Nanobody design against a Syndetin C-terminal domain-containing protein

The most distinctive residue of this site was the isoleucine at the very end of the target chain, a branched hydrophobic side chain on a short tail beyond a helix. The target was a Syndetin C-terminal domain-containing protein from flowering plants (Mesangiospermae), possibly just one domain of it, and the binder was a nanobody of 125 residues.

Target sequence: MWMQHACQIQDLLLEYGLEIVAETLIEGLSHVRRCTDEGRALMSLDLQVLINGLQHFVSINVKPKLQTVETFVKAYYLPETEYVHWARSHPEYSKTQVIGLVNLVAMTKSWKRKIRLEVLEKIEASVI

Starting nanobody: QVQLQESGGGLVQAGGSLRLSCAASGHGFIIEAGGWFRQAPGKEREFVGAIRWSTGRTSYADSVKDRFTISRDNAKNTVYLEMNNLKPEDTAVYYCAARVRVPSGGGGYREEKYWGQGTQVTVSS

The predicted pose of the binder on its target:
């Protein structure tokens, strides 16, 4: 009886801990100022290494709990015309996290200033 | 704690109108933005529109532009969604969302997001 309750509590604590890890990673990624396409791909690989490593220590599935991080990493590769729709579709990210990602991408891929400002303005008006 | 409560949903015939309300209640908060999302069965939740509280500036998804209007009543801490010329494709659960600024306990403020429980809108043909 108590072992079953202890296992349920342990799983809830582990799920909460993974949610904190995910938020911490997204927050950190949102402050990245410089990146290359290869560097972003390495981040994706590093995330898979982290998922596999964490999976050795827990019985719950790690990958679904870190899905928001993978989605944030992969959004770097979106065409500039897709960021407003993406931001509207992912309310799990904060406004500052989305703006941080768009600023990184706009700088790295040398978006025209008018386009960058227009995308950021639409995101600001659209993100809750 | 802040709570959001939607009202005004229901059944309406195509071409009809509905007005949804979302009242925010609680202590010690300032609304910075309000908005609406919707989710049809078997589909992902989608953005409908948003309003900036201080300026009243609105933003809408293309699918509802010119048919839906978002407004707010600052005195009542309420955001509205006025839906006109409704179509069967508008059938969904409509969720209110708000970003608010609340005291953080250290003398400053933090931003929090809150969601309502949803209200069903059904548009029959």
């Amino acid at each position: 009886m108590w072992m079953q309750h202890a296992c349920q509590i342990q799983d809830l604590l582990l799920e909460y801990g993974l949610e904190i890890v995910a938020e911490t990673l997204i927050e950190g990624l949102s402050h990245v100022r410089r990146c290359t396409d290869e560097g972003r791909a390495l981040m994706s690989l590093d995330l898979q290494v982290l998922i596999n490593g964490l999976q050795h220590f827990v019985s719950i599935n790690v990958k679904p709990k870190l899905q928001t991080v993978e989605t944030f990493v992969k959004a770097y590769y979106l065409p500039e015309t897709e960021y407003v729709h993406w931001a509207r579709s992912h309310p799990e990210y904060s406004k500052t996290q989305v703006i941080g990602l768009v600023n990184l991408v706009a700088m790295t891929k040398s978006w025209k200033r008018k386009i960058r400002l227009e995308v950021l303005e639409k995101i600001e008006a659209s993100v809750i | 704690q802040v709570q959001l409560q939607e009202s005004g949903g229901g059944l309406v015939q195509a071409g009809g109108s509905l007005r949804l309300s979302c009242a925010a209640s609680g202590h010690g908060f300032i609304i910075e933005a309000g908005g609406w999302f919707r989710q049809a069965p078997g589909k992902e939740r989608e953005f409908v529109g948003a309003i900036r509280w201080s300026t009243g500036r609105t933003s809408y998804a293309d699918s509802v532009k010119d048919r839906f209007t978002i407004s707010r009543d600052n005195a009542k801490n309420t955001v509205y969604l006025e839906m006109n010329n409704l179509k069967p494709e508008d059938t969904a659960v409509y969720y209110c969302a708000a970003r608010v600024r609340v005291p953080s306990g250290g003398g400053g403020y933090r931003e929090e997001k809150y969601w309502g429980q949803g209200t069903q809108v059904t548009v029959s043909s």

Numbering runs sequentially along each chain and follows no antibody scheme. All structures and binding effects here were computed, and would need confirming by experiment.

The target's terminal isoleucine, I128, lay near its loop from P91 to S94 and the adjoining K95. The helix before the tail presented acidic E121 and E124 and small A125 and S126. From the nanobody's framework, F37 rested on the target's P91 and I128, W115 on P91, and F47 on R88 and S126. Every mutation below was in the nanobody, and each variant was compared with its parent, the best design up to that point.

1. G35→R in CDR1 came with R52→H in CDR2. G35 had grazed the target's I128, while R52 had made a salt bridge and a backbone hydrogen bond to E124, near the like charge of K95. With these mutations, the predicted hold on the target loosened greatly. No reliable pose emerged. Crowding by the new arginine and loss of the salt bridge were both plausible causes.

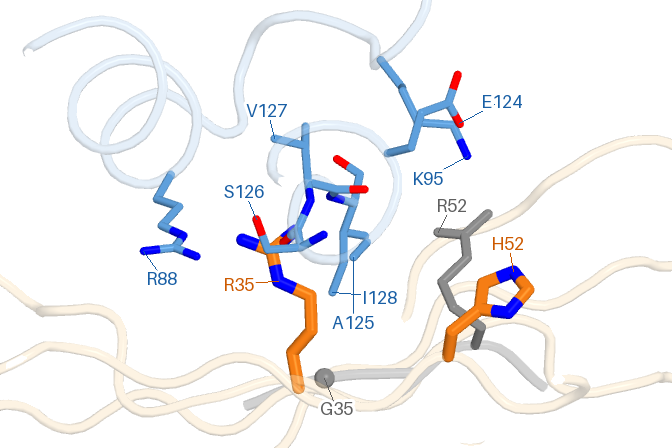
R52→H and G35→R, with old side chains in gray, new ones in orange, and target residues including K95, E124 and I128 in blue. Here and below, any dashes link polar atoms that lie close in one sampled model; the text follows the consensus of the predictions, so the two can differ.

2. R52→H was next paired with R99→Y in CDR3. R52 had bridged to the target's E124, R99 had leaned on I128, and both had been near K95. The computed verdict was strongly destabilizing for binding. The complex could not be modelled with confidence. Any relief of repulsion from the target's lysine was apparently outweighed by other effects of replacing the arginines.

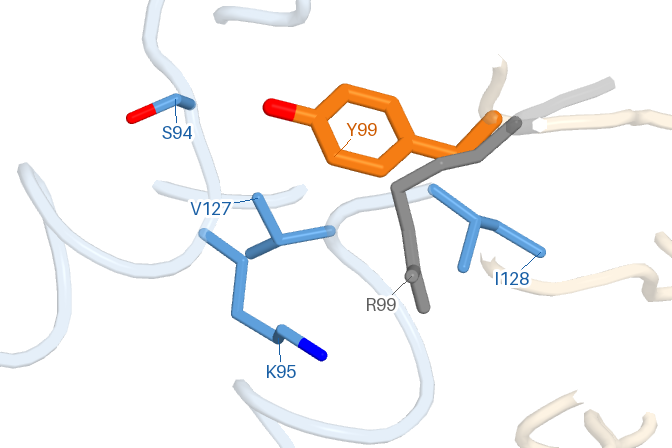
R99→Y beside the target's S94, K95, V127 and I128.

3. K113→R changed a CDR3 lysine that had touched the target's I128 and hydrogen-bonded to the backbone of P91, Y93 and I128. I'd call it a heavy loser for predicted binding. No dependable contacts could be assigned. Since the charge was retained, shape probably mattered: a compact ammonium group can sit among converging carbonyls where a broad, flat guanidinium may not.

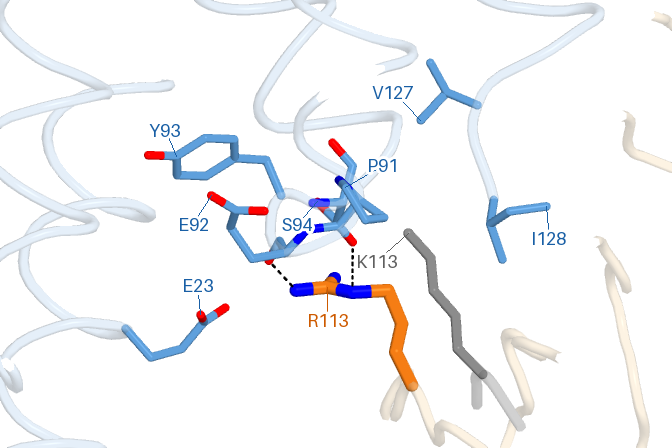
K113→R with the target's P91, E92, Y93, S94 and I128.

4. This variant combined R52→K and S59→L in CDR2 with A97→I in CDR3. On the target, R52 had paired with E124, S59 had touched A125 and hydrogen-bonded to S126, and A97 had just reached I128. The modelled grip weakened sharply, leaving no trustworthy pose. Two enlarged side chains may have crowded the interface, or the shorter lysine may have served poorly in place of arginine.

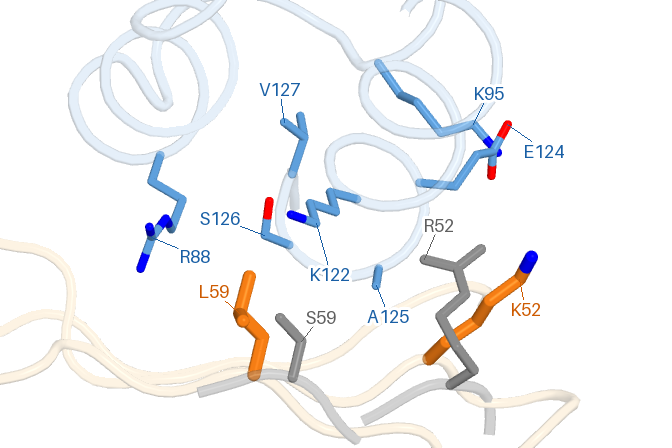
S59→L and R52→K near the target's R88, E124, A125 and S126.

5. R52→T, S59→A and K113→A shortened three polar side chains, which had bonded respectively to the target's E124, to S126, and to the backbone of P91, Y93 and I128. The change was predicted to destabilize binding. The binder's placement was uncertain. Losing so much polar bonding was a likely cause, although the cost could not be divided among the mutations.

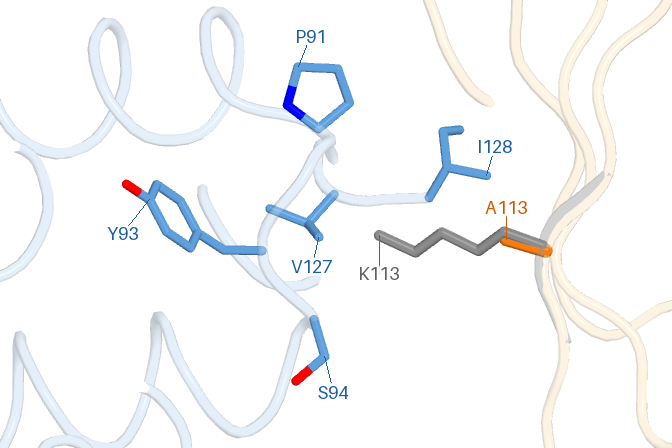
K113→A laid onto the parent's pose, with the target's P91, Y93 and I128.

6. G35→S and R52→K accompanied A50→T in CDR2. G35 had lightly touched the target's I128, R52 had bridged to E124, and A50 had sat against S126. I'd call this set a loser by a wide margin in computed binding. It gave no convincing pose. Even modest growth at positions 35 and 50 may have been too much, though the lysine could equally have been responsible.

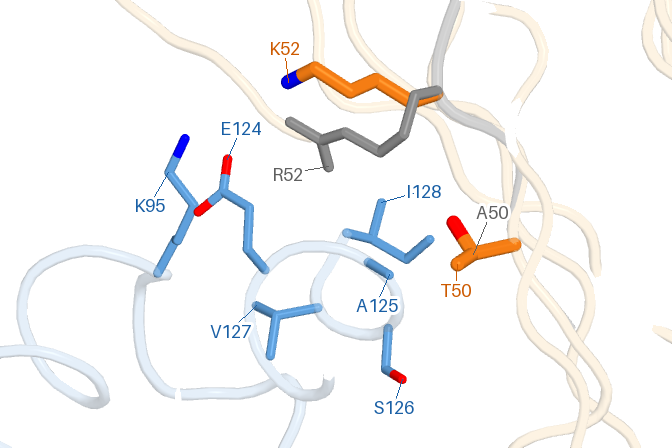
R52→K and A50→T laid onto the parent's pose, near the target's K95, E124 and S126.

7. S59→A was tested alone, removing the hydroxyl from a serine that had touched the target's A125 and hydrogen-bonded to S126. With this mutation, the predicted hold tightened, and the variant became the parent. A59 nestled against both of those target residues. A hydroxyl must give up water to enter an interface, and this one's hydrogen bond perhaps had not repaid that cost.

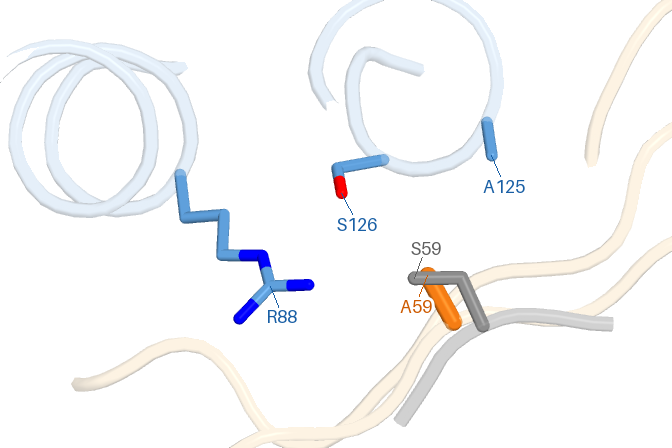
S59→A facing the target's R88, A125 and S126.

8. A50→M and A97→S were joined by R57→S in CDR2. A50 had contacted the target's S126, A97 had brushed I128, and R57 had lain along E121 and A125, forming a salt bridge with the glutamate. The verdict for modelled binding was severely destabilizing. With no credible structure, I could only suspect that methionine was too long for its space or that the salt bridge was missed.

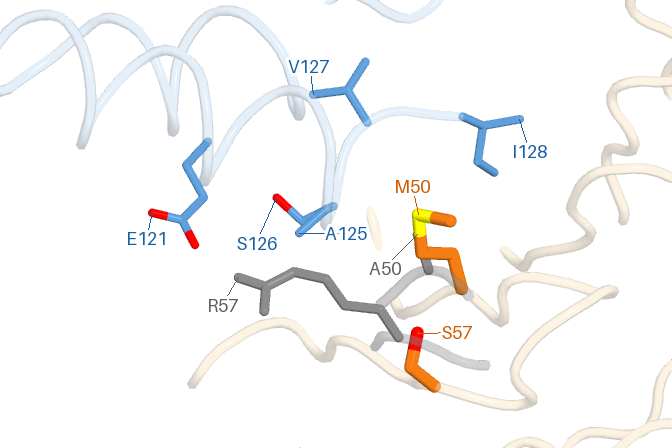
A50→M and R57→S with the target's E121, A125 and S126.

9. A50→G and A97→I shrank the alanine against the target's S126 and enlarged the one at the edge of I128. I'd call the pair a major loser for expected binding. Its pose was unresolved. Glycine may have left a gap, while isoleucine, also present in variant 4, may have obstructed the target's tail.

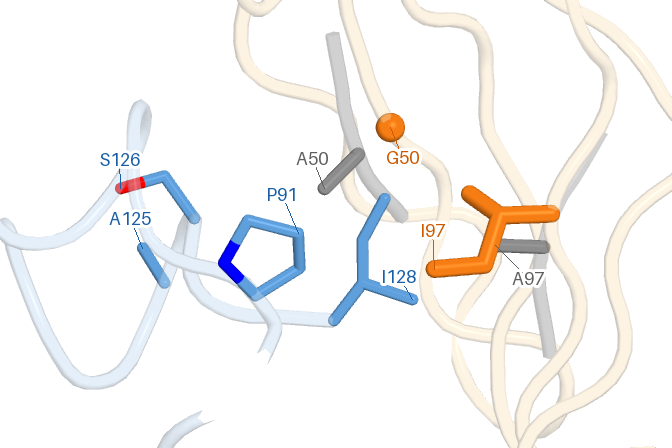
A50→G and A97→I near the target's P91, S126 and I128.

10. K113→R returned, now in the parent carrying A59, where the lysine had hydrogen-bonded to the target backbone at P91, Y93 and I128. The computed hold on the target loosened. R113 bonded to the backbone of P91, E92 and Y93 and rested on S94. It thus engaged the target's loop but let go of the terminal residue, which may explain the loss.

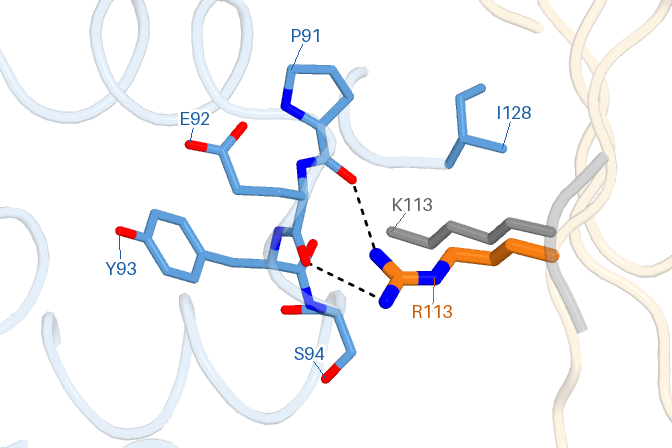
K113→R beside the target's P91, E92, Y93, S94 and I128.

11. G34→T in CDR1 came with R57→V and A59→Y. G34 had skimmed the target's I128, R57 had engaged E121 and A125, and A59 had fitted against A125 and S126. The prediction was a large destabilization of binding. No firm pose was found. A tyrosine ring was plausibly too big for a place suited to a methyl group, although either other mutation could have contributed.

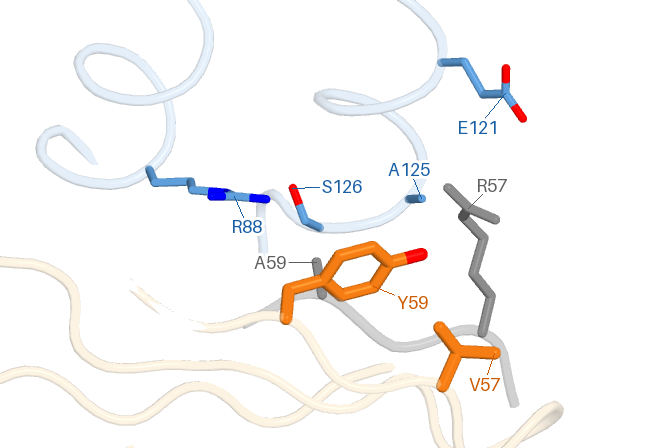
A59→Y and R57→V with the target's R88, E121, A125 and S126.

12. R57→L was combined with A98→W and R99→F in CDR3. R57 had bridged to the target's E121 and touched A125, A98 had scarcely met I128, and R99 had pressed on I128 near K95. I'd call this variant a decisive loser for predicted binding. Its contacts could not be established. Added hydrophobic surface helps only where it fits, and these rings may have lacked room.

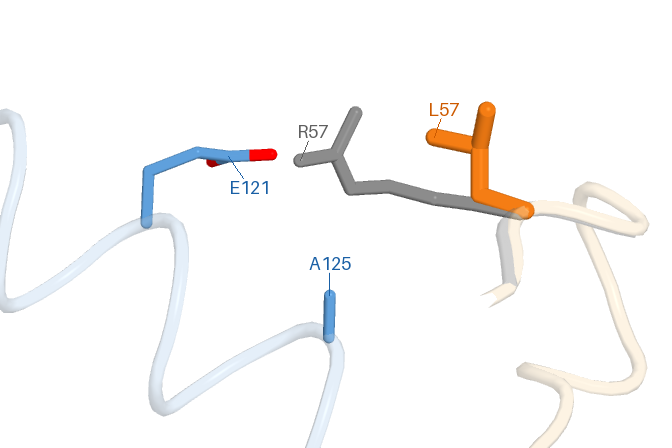
R57→L laid onto the parent's pose, beside the target's E121 and A125.

13. E111→D shortened a CDR3 glutamate that had made no lasting contact with the target. The modelled hold was essentially unchanged, and the parent was kept. D111 found no steady partner either, so a change that preserved charge presumably had little to act on.

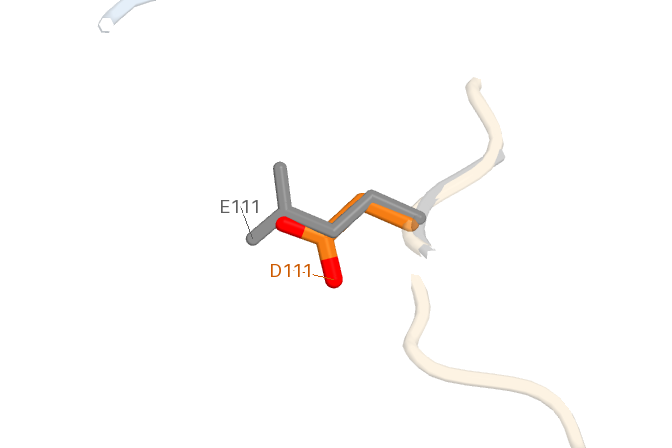
E111→D, with no target residue close enough to be drawn.

14. R57→H alone replaced the arginine that had lain on the target's E121 and A125 and paired with the glutamate's charge. The computed verdict was heavily destabilizing for binding, and no reliable pose remained. Histidine is shorter and mostly uncharged, which suggested that this parent depended on the arginine's reach, its charge or both.

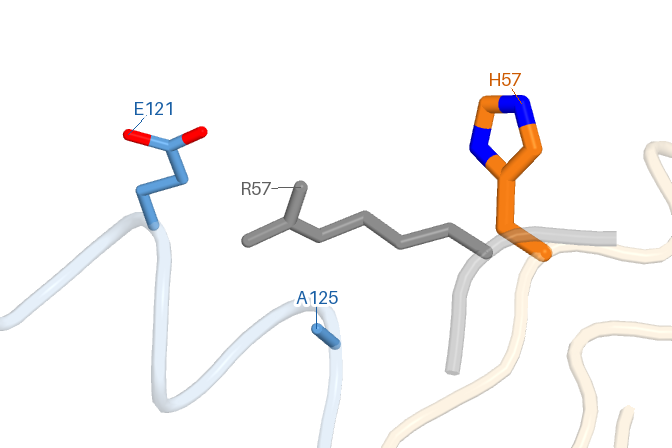
R57→H next to the target's E121 and A125.

15. A33→V in CDR1 was combined with E111→D and K113→R. A33 had touched the target's I128, E111 had lacked a steady partner, and K113 had bonded to the backbone of P91, Y93 and I128. I'd call the trio a winner for predicted binding, and all three were carried forward. On the target, V33 now met S126, D111 formed a salt bridge with K95, and R113 bonded to the backbone of P91 and Y93 while resting on S94 and I128. Unmutated binder residues changed partners too: R52 gained a salt bridge to E121, A97 settled on I128 and R99 on K95, while F47 left S126 and R57 left E121 and A125. Alone, E111→D had been neutral and K113→R harmful, so the gain probably came from a resettling of the interface. Valine may have prompted it, but was never tested separately.

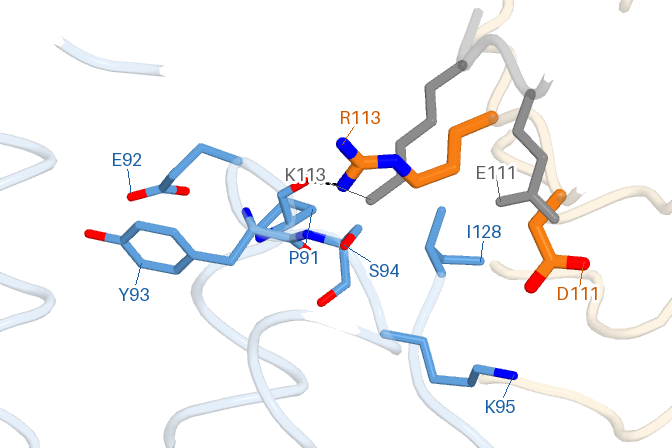
K113→R and E111→D with the target's P91, Y93, S94, K95 and I128.

16. T55→D and R57→F altered two CDR2 residues, neither of which had steady target contact in the new parent. With these mutations, the predicted hold tightened, and this variant became the parent. F57 lay against the target's A125, while D55 made no regular contact. With the binder's R52 now serving the target's E121, position 57 was probably free to supply hydrophobic packing, although an electrostatic contribution from D55 could not be excluded.

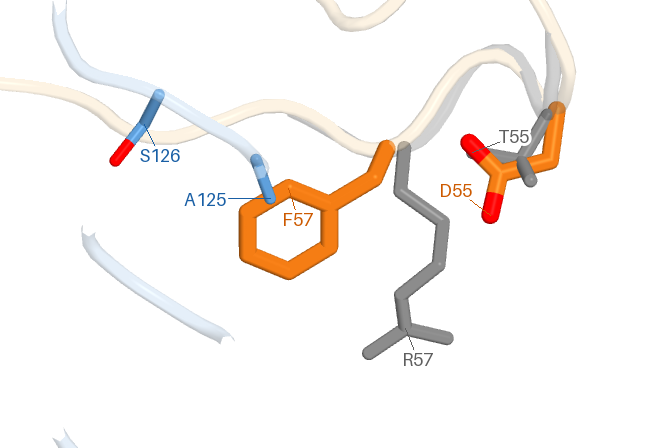
R57→F and T55→D near the target's A125 and S126.

17. F57→R came with W53→G in CDR2 and S104→V in CDR3. Of the old residues, only F57 had consistently touched the target, at A125. The computed verdict was neutral for binding, and the parent stayed. R57 contacted A125 and bridged to the target's E121, while G53 and V104 had no stable partners. Arginine and phenylalanine seemed comparable here, unless the other mutations masked a difference.

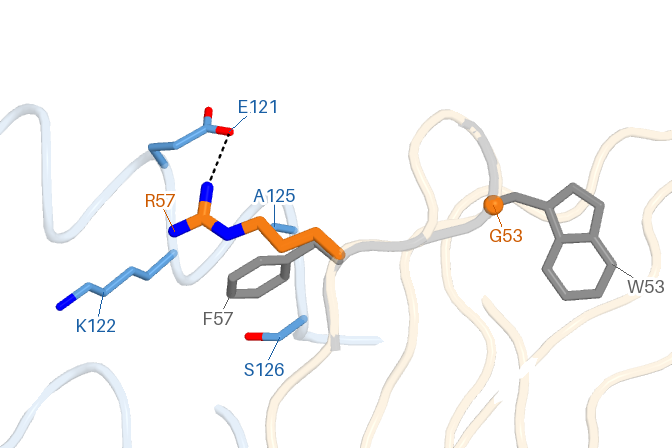
F57→R and W53→G with the target's E121, K122, A125 and S126.

18. R52→Y was paired with R113→K. R52 had bridged to the target's E121 and touched A125, while R113 had bonded to the backbone of P91 and Y93 and contacted S94 and I128. I'd call this pair a severe loser for modelled binding. It could not be placed on the target with confidence. Because lysine had served at 113 in earlier parents, losing R52 was the likelier cause, though the rearranged interface may also have needed R113.

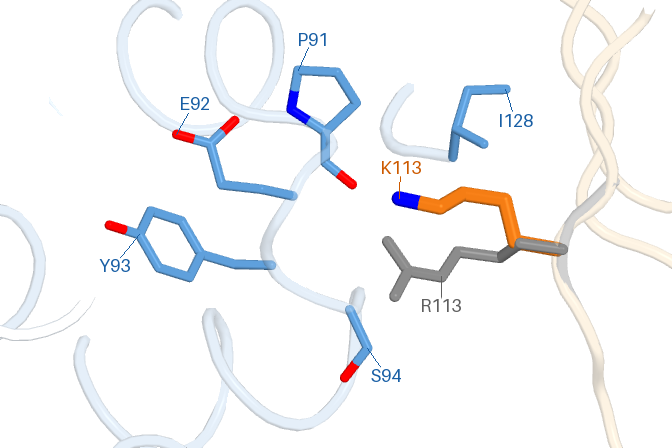
R113→K laid onto the parent's pose, with the target's P91, Y93, S94 and I128.

The best design was variant 16, which carried A33→V, T55→D, R57→F, S59→A, E111→D and K113→R. It was predicted to bind far better than the starting nanobody, and its interface was modelled with confidence.

Final nanobody: QVQLQESGGGLVQAGGSLRLSCAASGHGFIIEVGGWFRQAPGKEREFVGAIRWSDGFTAYADSVKDRFTISRDNAKNTVYLEMNNLKPEDTAVYYCAARVRVPSGGGGYRDERYWGQGTQVTVSS

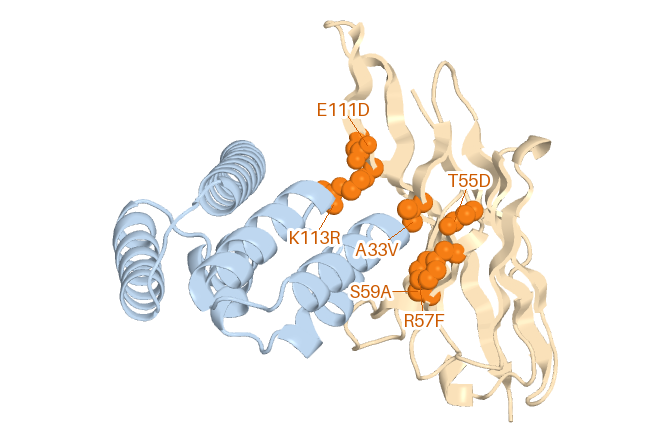
The whole final complex, with the target in pale blue, the binder in pale orange, and side chains that differ from the start as orange spheres.

The predictions favored a binder that enclosed the target's I128 and P91. The binder's F37, A97, R99 and R113 surrounded the isoleucine, F37 and W115 covered the proline, and F47 lay on the target's R88, although those framework aromatics were never varied. Position 113 suited a positively charged donor to the target's loop backbone: lysine in the early parents, and arginine only in company with V33 and D111.

Around this core, the favored charges were complementary. In the final model, the binder's R52 paired with the target's E121, R99 with E124, and D111 with K95. Every variant that replaced R52 or R99 fared worse, though always alongside other mutations. Near the target's A125 and S126, the predictions favored small nonpolar side chains, with valine at binder position 33 and alanine at 50 and 59. Position 57 suited arginine or, after the interface shifted, phenylalanine.

The predictions argued against histidine at 57, against removing the arginines at 52 and 99, and against combinations that added bulk at binder positions 34, 35, 50, 59, 97 or 98, where the target's last helix and tail appeared to need room.